# Side-chain substitutions in a minibinder against a helix-turn-helix regulator

A surface that mixes hydrocarbon with charge poses a double problem: a binder must cover the nonpolar side chains without depriving the charged ones of water or a partner. The site considered here, on a helix-turn-helix transcriptional regulator from Alphaproteobacteria, was of this kind, a largely helical face on which leucines and a methionine lay beside glutamates and arginines. All structures and binding outcomes below were computed, and none came from an assay.

Target sequence, possibly one domain of the protein: MLSEVADDLETILHAPSAQAASRTFFGMAERYGASYLQTRTYRRPEGALTSERHFSAGGVVLRIAPDCWPDSEAFRYVCFECNPLLDAIRQNRTLYRFEDFAPRRERRFGRYWDALSEARIASTLCSTSYGSSGKIASLHLGFATRDKDPSQTRALQMAGLLLTERLIELAEVDPPPPVQLTRRELDSLRLVAEGKTDWDVARILGISESTARFHIDNARRKLDAVSRAQAVAKIAHRGLL

Starting minibinder, 79 residues: MREERRELRRALEFMLEEDMTPVEVLDALIEILPQMPLELRRQIKEAMYRVMAAADSDGYPDVIRDAIRELREADEAER

The binder met the target with its second and third helices. From helix 2, Leu26 and Ile30 rested on target Met158, while Asp27 paired with target Arg154. Helix 3 presented Arg41, Arg42 and Lys45 to target Glu165 and Glu169, and then Met48, Tyr49, Met52 and Ala55 to a leucine-rich stretch. Each step was made on, and compared with, the working design, meaning the best design up to that point.

## Met52→Phe

Binding to the target after Met52→Phe was predicted to improve. On binder helix 3, the methionine had touched target Leu2, Leu9 and Met158. Phenylalanine kept these contacts and the backbone hydrogen bond with target Ser3, and also reached target Val5, Ala159 and Leu162. Its broad, rigid ring probably filled this nonpolar pocket more completely. The substitution entered the working design.

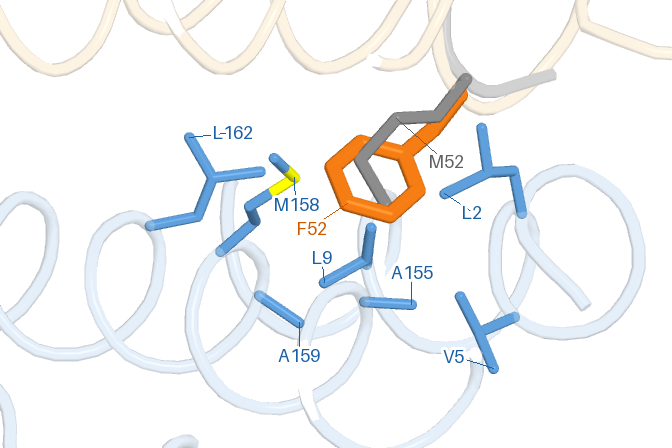
Met52→Phe among target Leu2, Val5, Leu9, Met158, Ala159 and Leu162, with the old side chain gray, the new one orange and target residues blue. Each close-up shows one of several predicted models, with close polar atoms joined by dashes; the text follows the consensus of the predictions, so the two can differ.

## Phe52→Trp and Asp56→Glu

The mutant carrying Phe52→Trp and Asp56→Glu had greatly diminished predicted binding. Tryptophan gained target Ala155 and a hydrogen bond to the backbone of target Leu2, but lost target Leu162 and the backbone bond with Ser3. In the following binder loop, Glu56 only grazed that serine, to which aspartate had hydrogen-bonded. Either an oversized ring or the longer acid could have been responsible.

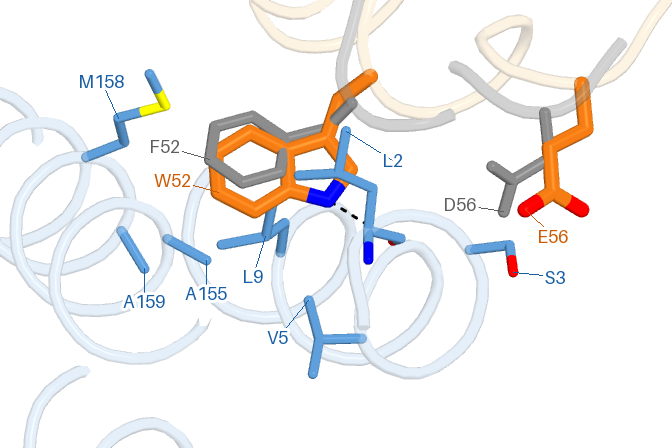
Phe52→Trp and Asp56→Glu beside target Leu2, Ser3, Ala155 and Met158.

## Lys45→Arg

With Lys45→Arg, modelled binding was essentially unaffected. Like lysine, arginine extended from helix 3 across target Leu13, Leu162 and Glu165 to form a salt bridge with Glu169, against which it now also packed. Both residues offer an aliphatic stem with a positive tip, which may explain their equivalence. The working design kept lysine.

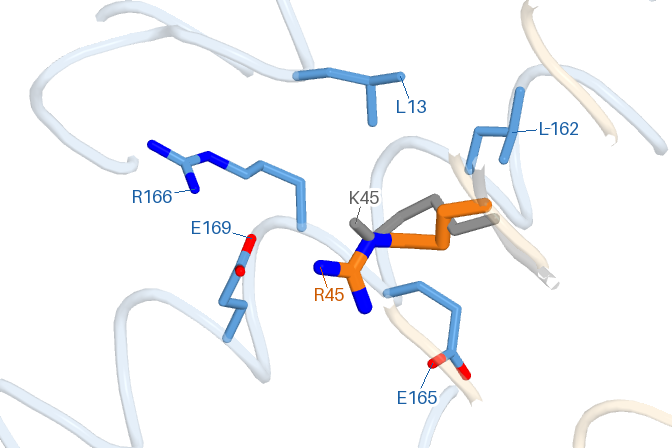
Lys45→Arg beside target Leu13, Leu162, Glu165 and Glu169.

## Ala55→Lys

Predicted binding after Ala55→Lys was sharply reduced. Lysine, at the end of helix 3, still touched target Leu2, as alanine had. However, binder Leu26 lost that leucine, and binder Phe52 lost its backbone hydrogen bond with target Ser3. A long, charged side chain seemed to disturb the fit around the target's amino terminus, and alanine was retained.

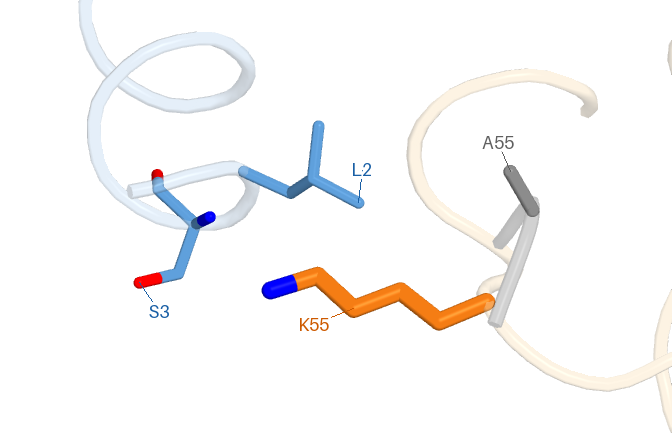
Ala55→Lys next to target Leu2 and Ser3.

## Val23→Met

In the Val23→Met mutant, computed binding was preserved. Valine on helix 2 had contacted target Arg154, and methionine extended to target Leu2 and Met158 as well. Binder Leu26 and Phe52 already covered these residues, so the added contacts may have buried little new surface. The substitution was not carried forward.

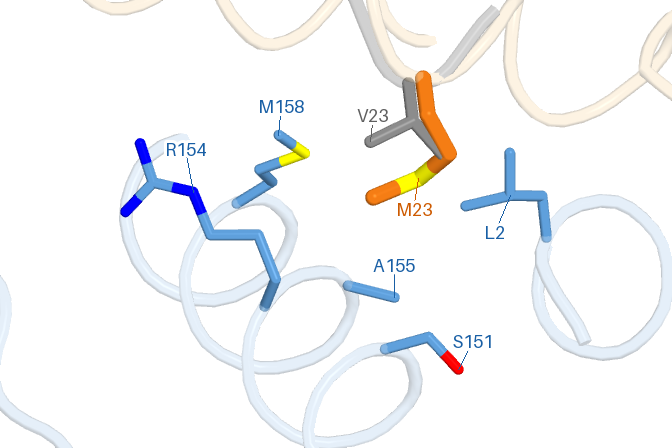
Val23→Met near target Leu2, Arg154 and Met158.

## Arg42→Ser and Lys45→Phe

With Arg42→Ser and Lys45→Phe together, predicted binding suffered badly. Both original helix 3 residues had formed salt bridges with target Glu169, which now received only a hydrogen bond from serine. Phenylalanine lay across target Leu13, Leu162, Glu165, Arg166 and Glu169. Covering the glutamate while removing its countercharges was plausibly costly, although the effects of the two substitutions could not be separated.

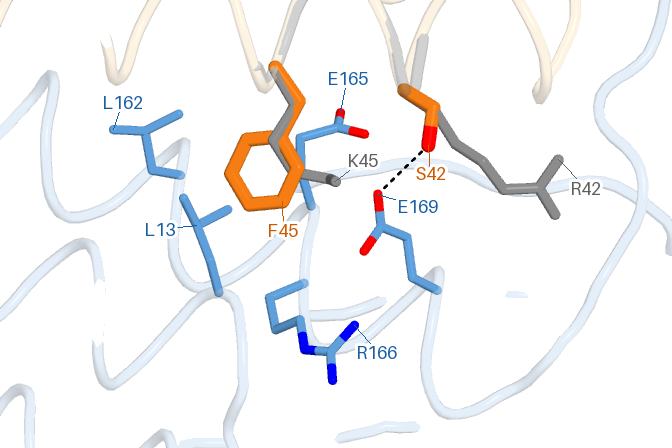
Arg42→Ser and Lys45→Phe near target Leu13, Arg166 and Glu169, with the earlier binder superposed on the new pose.

## Ile30→Phe and Arg42→Lys

Binding after Ile30→Phe and Arg42→Lys was predicted to fall steeply. On helix 2, phenylalanine met the same target residues as isoleucine, namely Leu95, Met158 and Leu161, while the new lysine maintained the salt bridge with target Glu169. Binder Lys45 came close to the like charge of target Arg166, but the contacts otherwise did little to explain so large a loss.

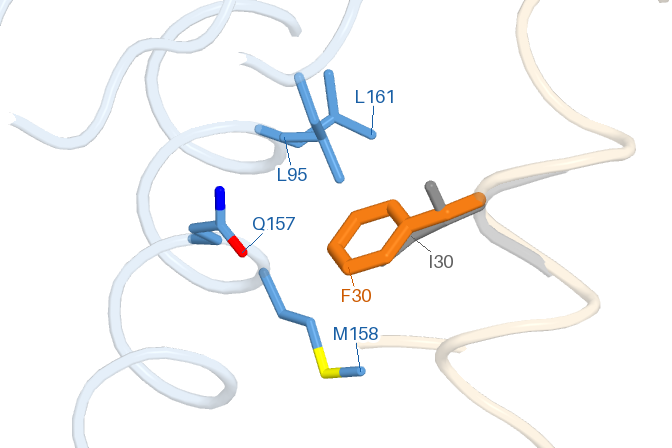
Ile30→Phe against target Leu95, Met158 and Leu161.

## Arg41→Leu

The Arg41→Leu mutant showed much weaker predicted binding. From early in helix 3, arginine had formed a salt bridge with target Glu165 and a hydrogen bond to the backbone of Tyr130, on a target strand. Leucine can make neither interaction. The variant could not be placed reliably on the target, suggesting that these polar bonds helped to locate the whole binder.

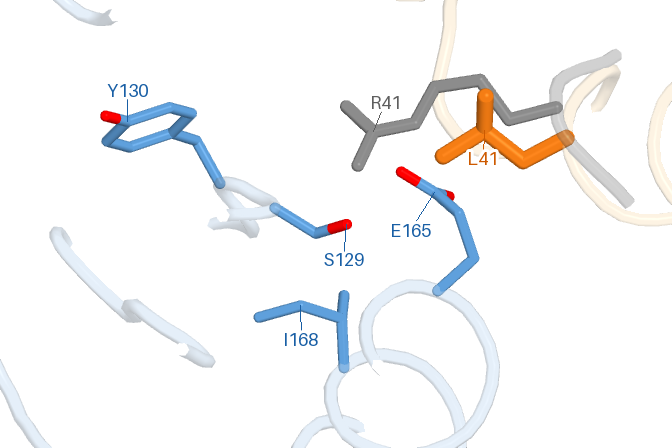
Arg41→Leu near target Tyr130 and Glu165, with the variant superposed on the earlier pose.

## Arg41→His

In the case of Arg41→His, modelled binding suffered severely. Histidine only brushed target Thr94, replacing neither of arginine's bonds. The binder shifted, its Ile30 leaving target Leu161 and its Leu33 moving from target Glu165 to Leu161. Although polar, histidine is shorter and mostly uncharged at neutral pH, and it probably could not span the same gap.

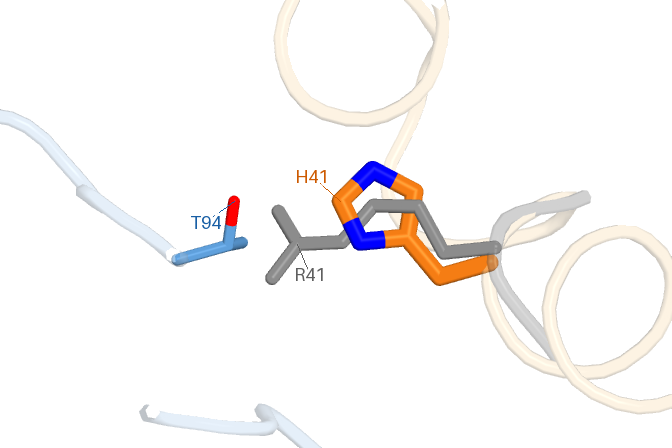
Arg41→His near target Thr94, with the earlier binder superposed on the new pose.

## Leu33→Ile and Arg41→Asn

Computed binding after Leu33→Ile and Arg41→Asn was greatly reduced. Leucine on helix 2 had leaned on target Glu165, whereas isoleucine scarcely reached target Leu161. Asparagine found no consistent partner on the target. Given the preceding steps, removal of the arginine could have sufficed to cause the loss, leaving the effect of isoleucine unresolved.

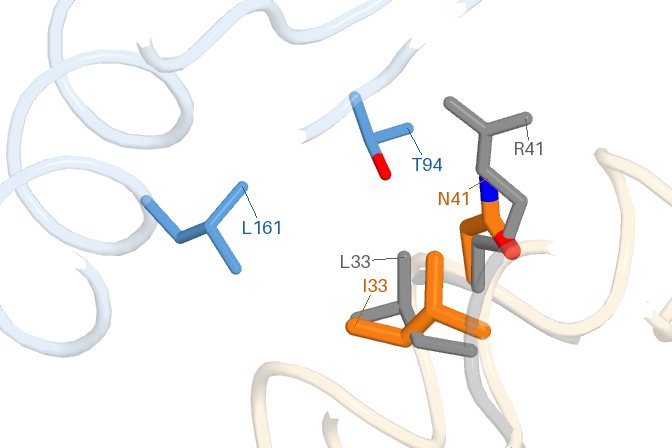
Leu33→Ile and Arg41→Asn near target Thr94 and Leu161, with the earlier binder superposed on the new pose.

## Ile30→Leu

The Ile30→Leu mutant had strongly diminished predicted binding. Leucine stayed against target Met158 and Leu161 but lost Leu95. Elsewhere, binder Asp27 parted from target Met158, and binder Phe52 from target Ala159. Because leucine and isoleucine are isomers of similar hydrophobicity, the result pointed to shape, with branching near the backbone apparently suiting this patch better.

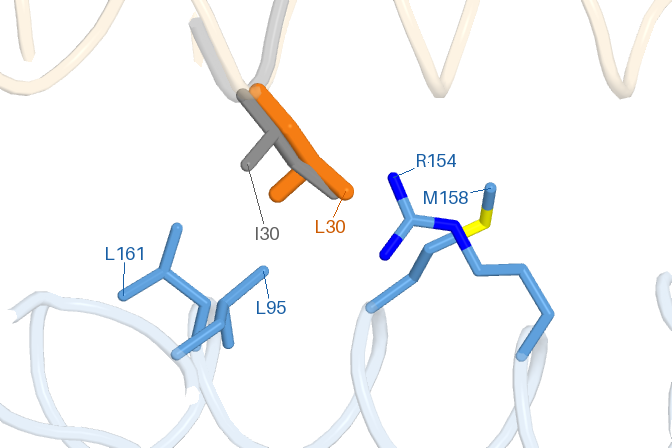
Ile30→Leu beside target Leu95, Met158 and Leu161.

## Arg41→Tyr and Lys45→Glu

With Arg41→Tyr and Lys45→Glu, binding was predicted to suffer heavily. No dependable arrangement of the complex emerged, so new contacts could not be assigned. The pair removed positive partners of target Glu165 and Glu169 and introduced a further acid, presumably spoiling the charge complementarity of helix 3.

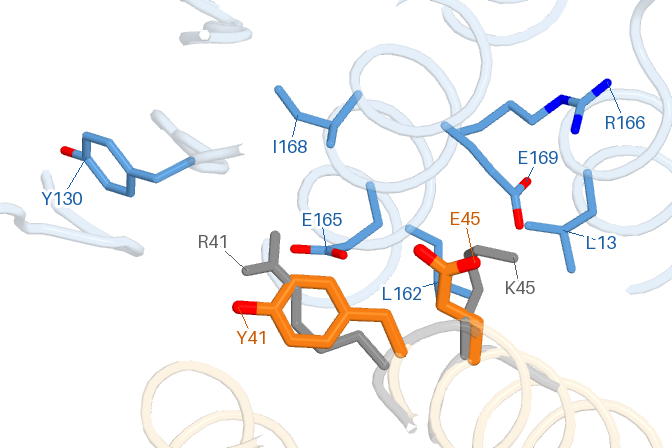
Arg41→Tyr and Lys45→Glu near target Tyr130, Glu165 and Glu169, with the variant superposed on the earlier pose.

## Leu38→Tyr

Binding after Leu38→Tyr was predicted to be reduced. Leucine, near the start of helix 3, had rested on target Glu172, while tyrosine lay against target Glu169 instead. The larger ring may have intruded where binder Arg42 and Lys45 paired with that glutamate, although neither salt bridge was lost. Leucine stayed in the working design.

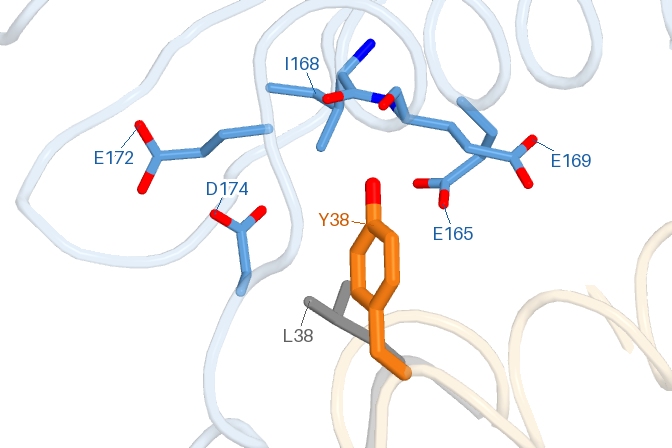
Leu38→Tyr near target Glu169 and Glu172, with the earlier binder superposed on the new pose.

## Arg41→Phe

For the Arg41→Phe mutant, computed binding was far weaker. The binder's position on the target became uncertain. Phenylalanine is large and flat, but its ring offers no charge for target Glu165 and no hydrogen-bond donor for the backbone of target Tyr130. Bulk therefore seemed a poor replacement for the guanidinium group.

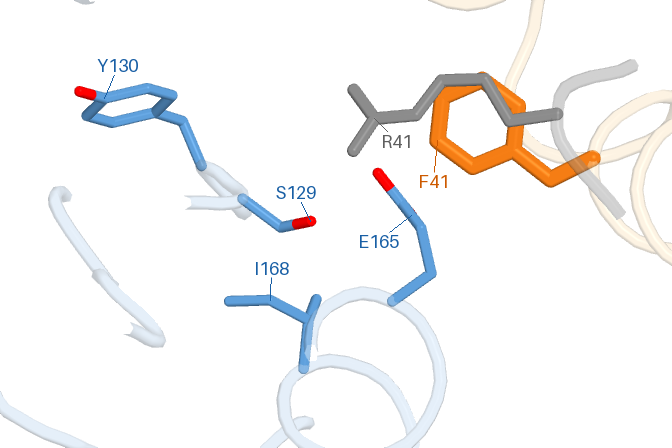
Arg41→Phe beside target Tyr130, Glu165 and Ile168.

## Lys45→Glu and Ala53→His

As for Lys45→Glu with Ala53→His, predicted binding suffered greatly. The new glutamate retained target Leu162 and Glu165, lost Leu13, and placed a negative charge near target Glu169, where there had been a salt bridge. Further along helix 3, histidine settled against target Ala6, which alanine had only skimmed. Repulsion was the likelier cause, though neither substitution was tested alone.

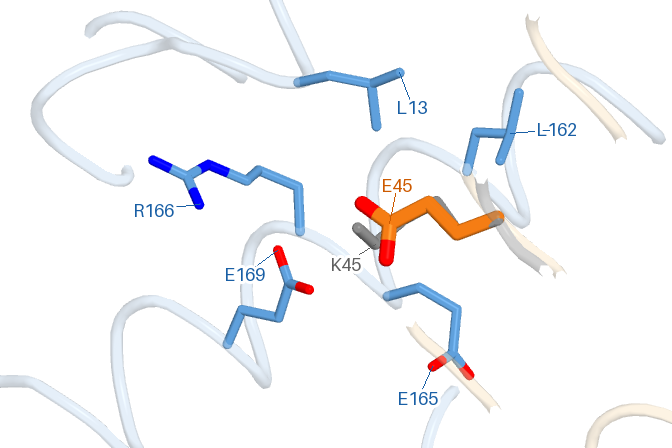
Lys45→Glu beside target Leu13, Leu162, Glu165 and Glu169.

## Arg41→Met

Modelled binding after Arg41→Met was much reduced. Methionine approximates arginine's long, flexible stem but lacks the charged tip that had joined target Glu165 and the Tyr130 backbone, and the variant had no well-defined placement. This supported the inference that the position depended on the tip as well as on reach.

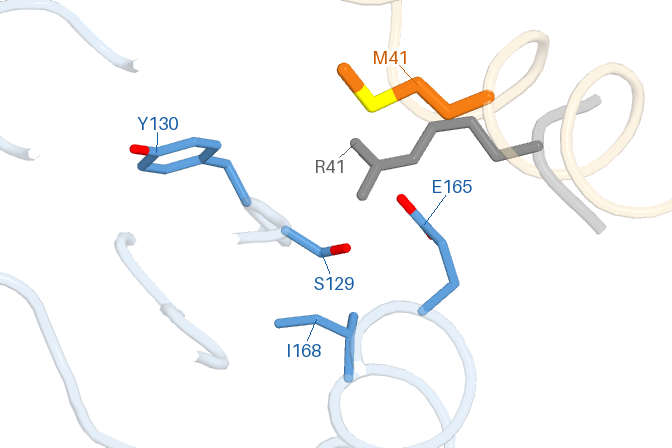
Arg41→Met beside target Tyr130, Glu165 and Ile168.

## Asp27→Glu and Lys45→Met

The mutant carrying Asp27→Glu and Lys45→Met had enhanced predicted binding. On helix 2, glutamate kept the salt bridge with target Arg154 but no longer touched target Met158. Methionine gave up lysine's salt bridge and lay along target Leu13, Leu162, Glu165, Arg166 and Glu169. Binder Arg42 still paired with target Glu169, and now also touched target Leu13 and hydrogen-bonded to its backbone, while binder Leu38 gained target Ser132.

A flexible, neutral chain may have suited the leucines and the aliphatic stems of the charged residues. Phenylalanine at this position had met the same partners with a far poorer outcome, but it was more rigid and lacked the support of Arg42. Neither new substitution could be credited alone, and both entered the working design.

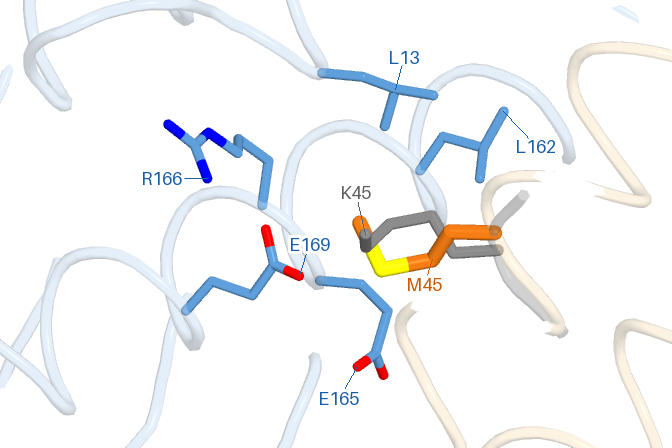
Lys45→Met beside target Leu13, Leu162, Glu165, Arg166 and Glu169.

## Asp27→Glu, Lys45→Met and Met52→Phe combined

The best design overall carried Asp27→Glu, Lys45→Met and Met52→Phe. It was predicted to bind far better than the starting design, and its interface was modelled with confidence.

Final sequence: MREERRELRRALEFMLEEDMTPVEVLEALIEILPQMPLELRRQIMEAMYRVFAAADSDGYPDVIRDAIRELREADEAER

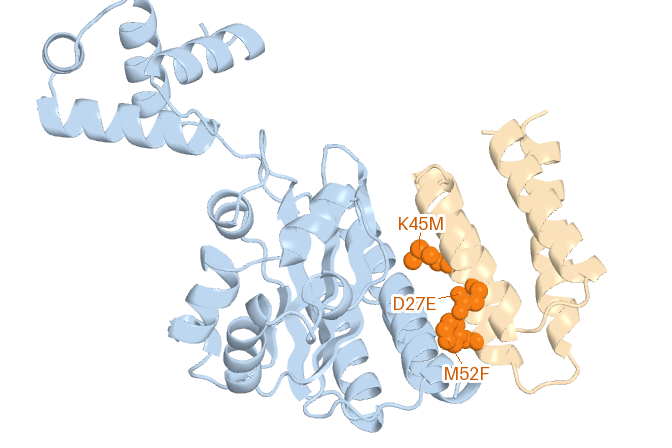
The whole final complex, with the target pale blue, the binder pale orange and the side chains that differ from the start as orange spheres.

The predictions favored a binder that combined closely fitted nonpolar side chains with a precise polar anchor. Binder position 52 did best with phenylalanine in the pocket around target Leu9, Met158 and Leu162, and position 30 with isoleucine against target Leu95, Met158 and Leu161. The anchor was Arg41, linking target Glu165 to the Tyr130 backbone, and every variant without it fared far worse. Around these, the favored arrangement had an acid at binder position 27 facing target Arg154, arginine at 42 facing target Glu169, and a long, flexible side chain at 45, either basic or, alongside Glu27, methionine.

The predictions disfavored leucine at binder position 30, tyrosine at 38 and lysine in place of the small Ala55. On the weaker evidence of paired substitutions, they also argued against tryptophan at 52, an acid at 45, and leaving target Glu169 without a positive partner.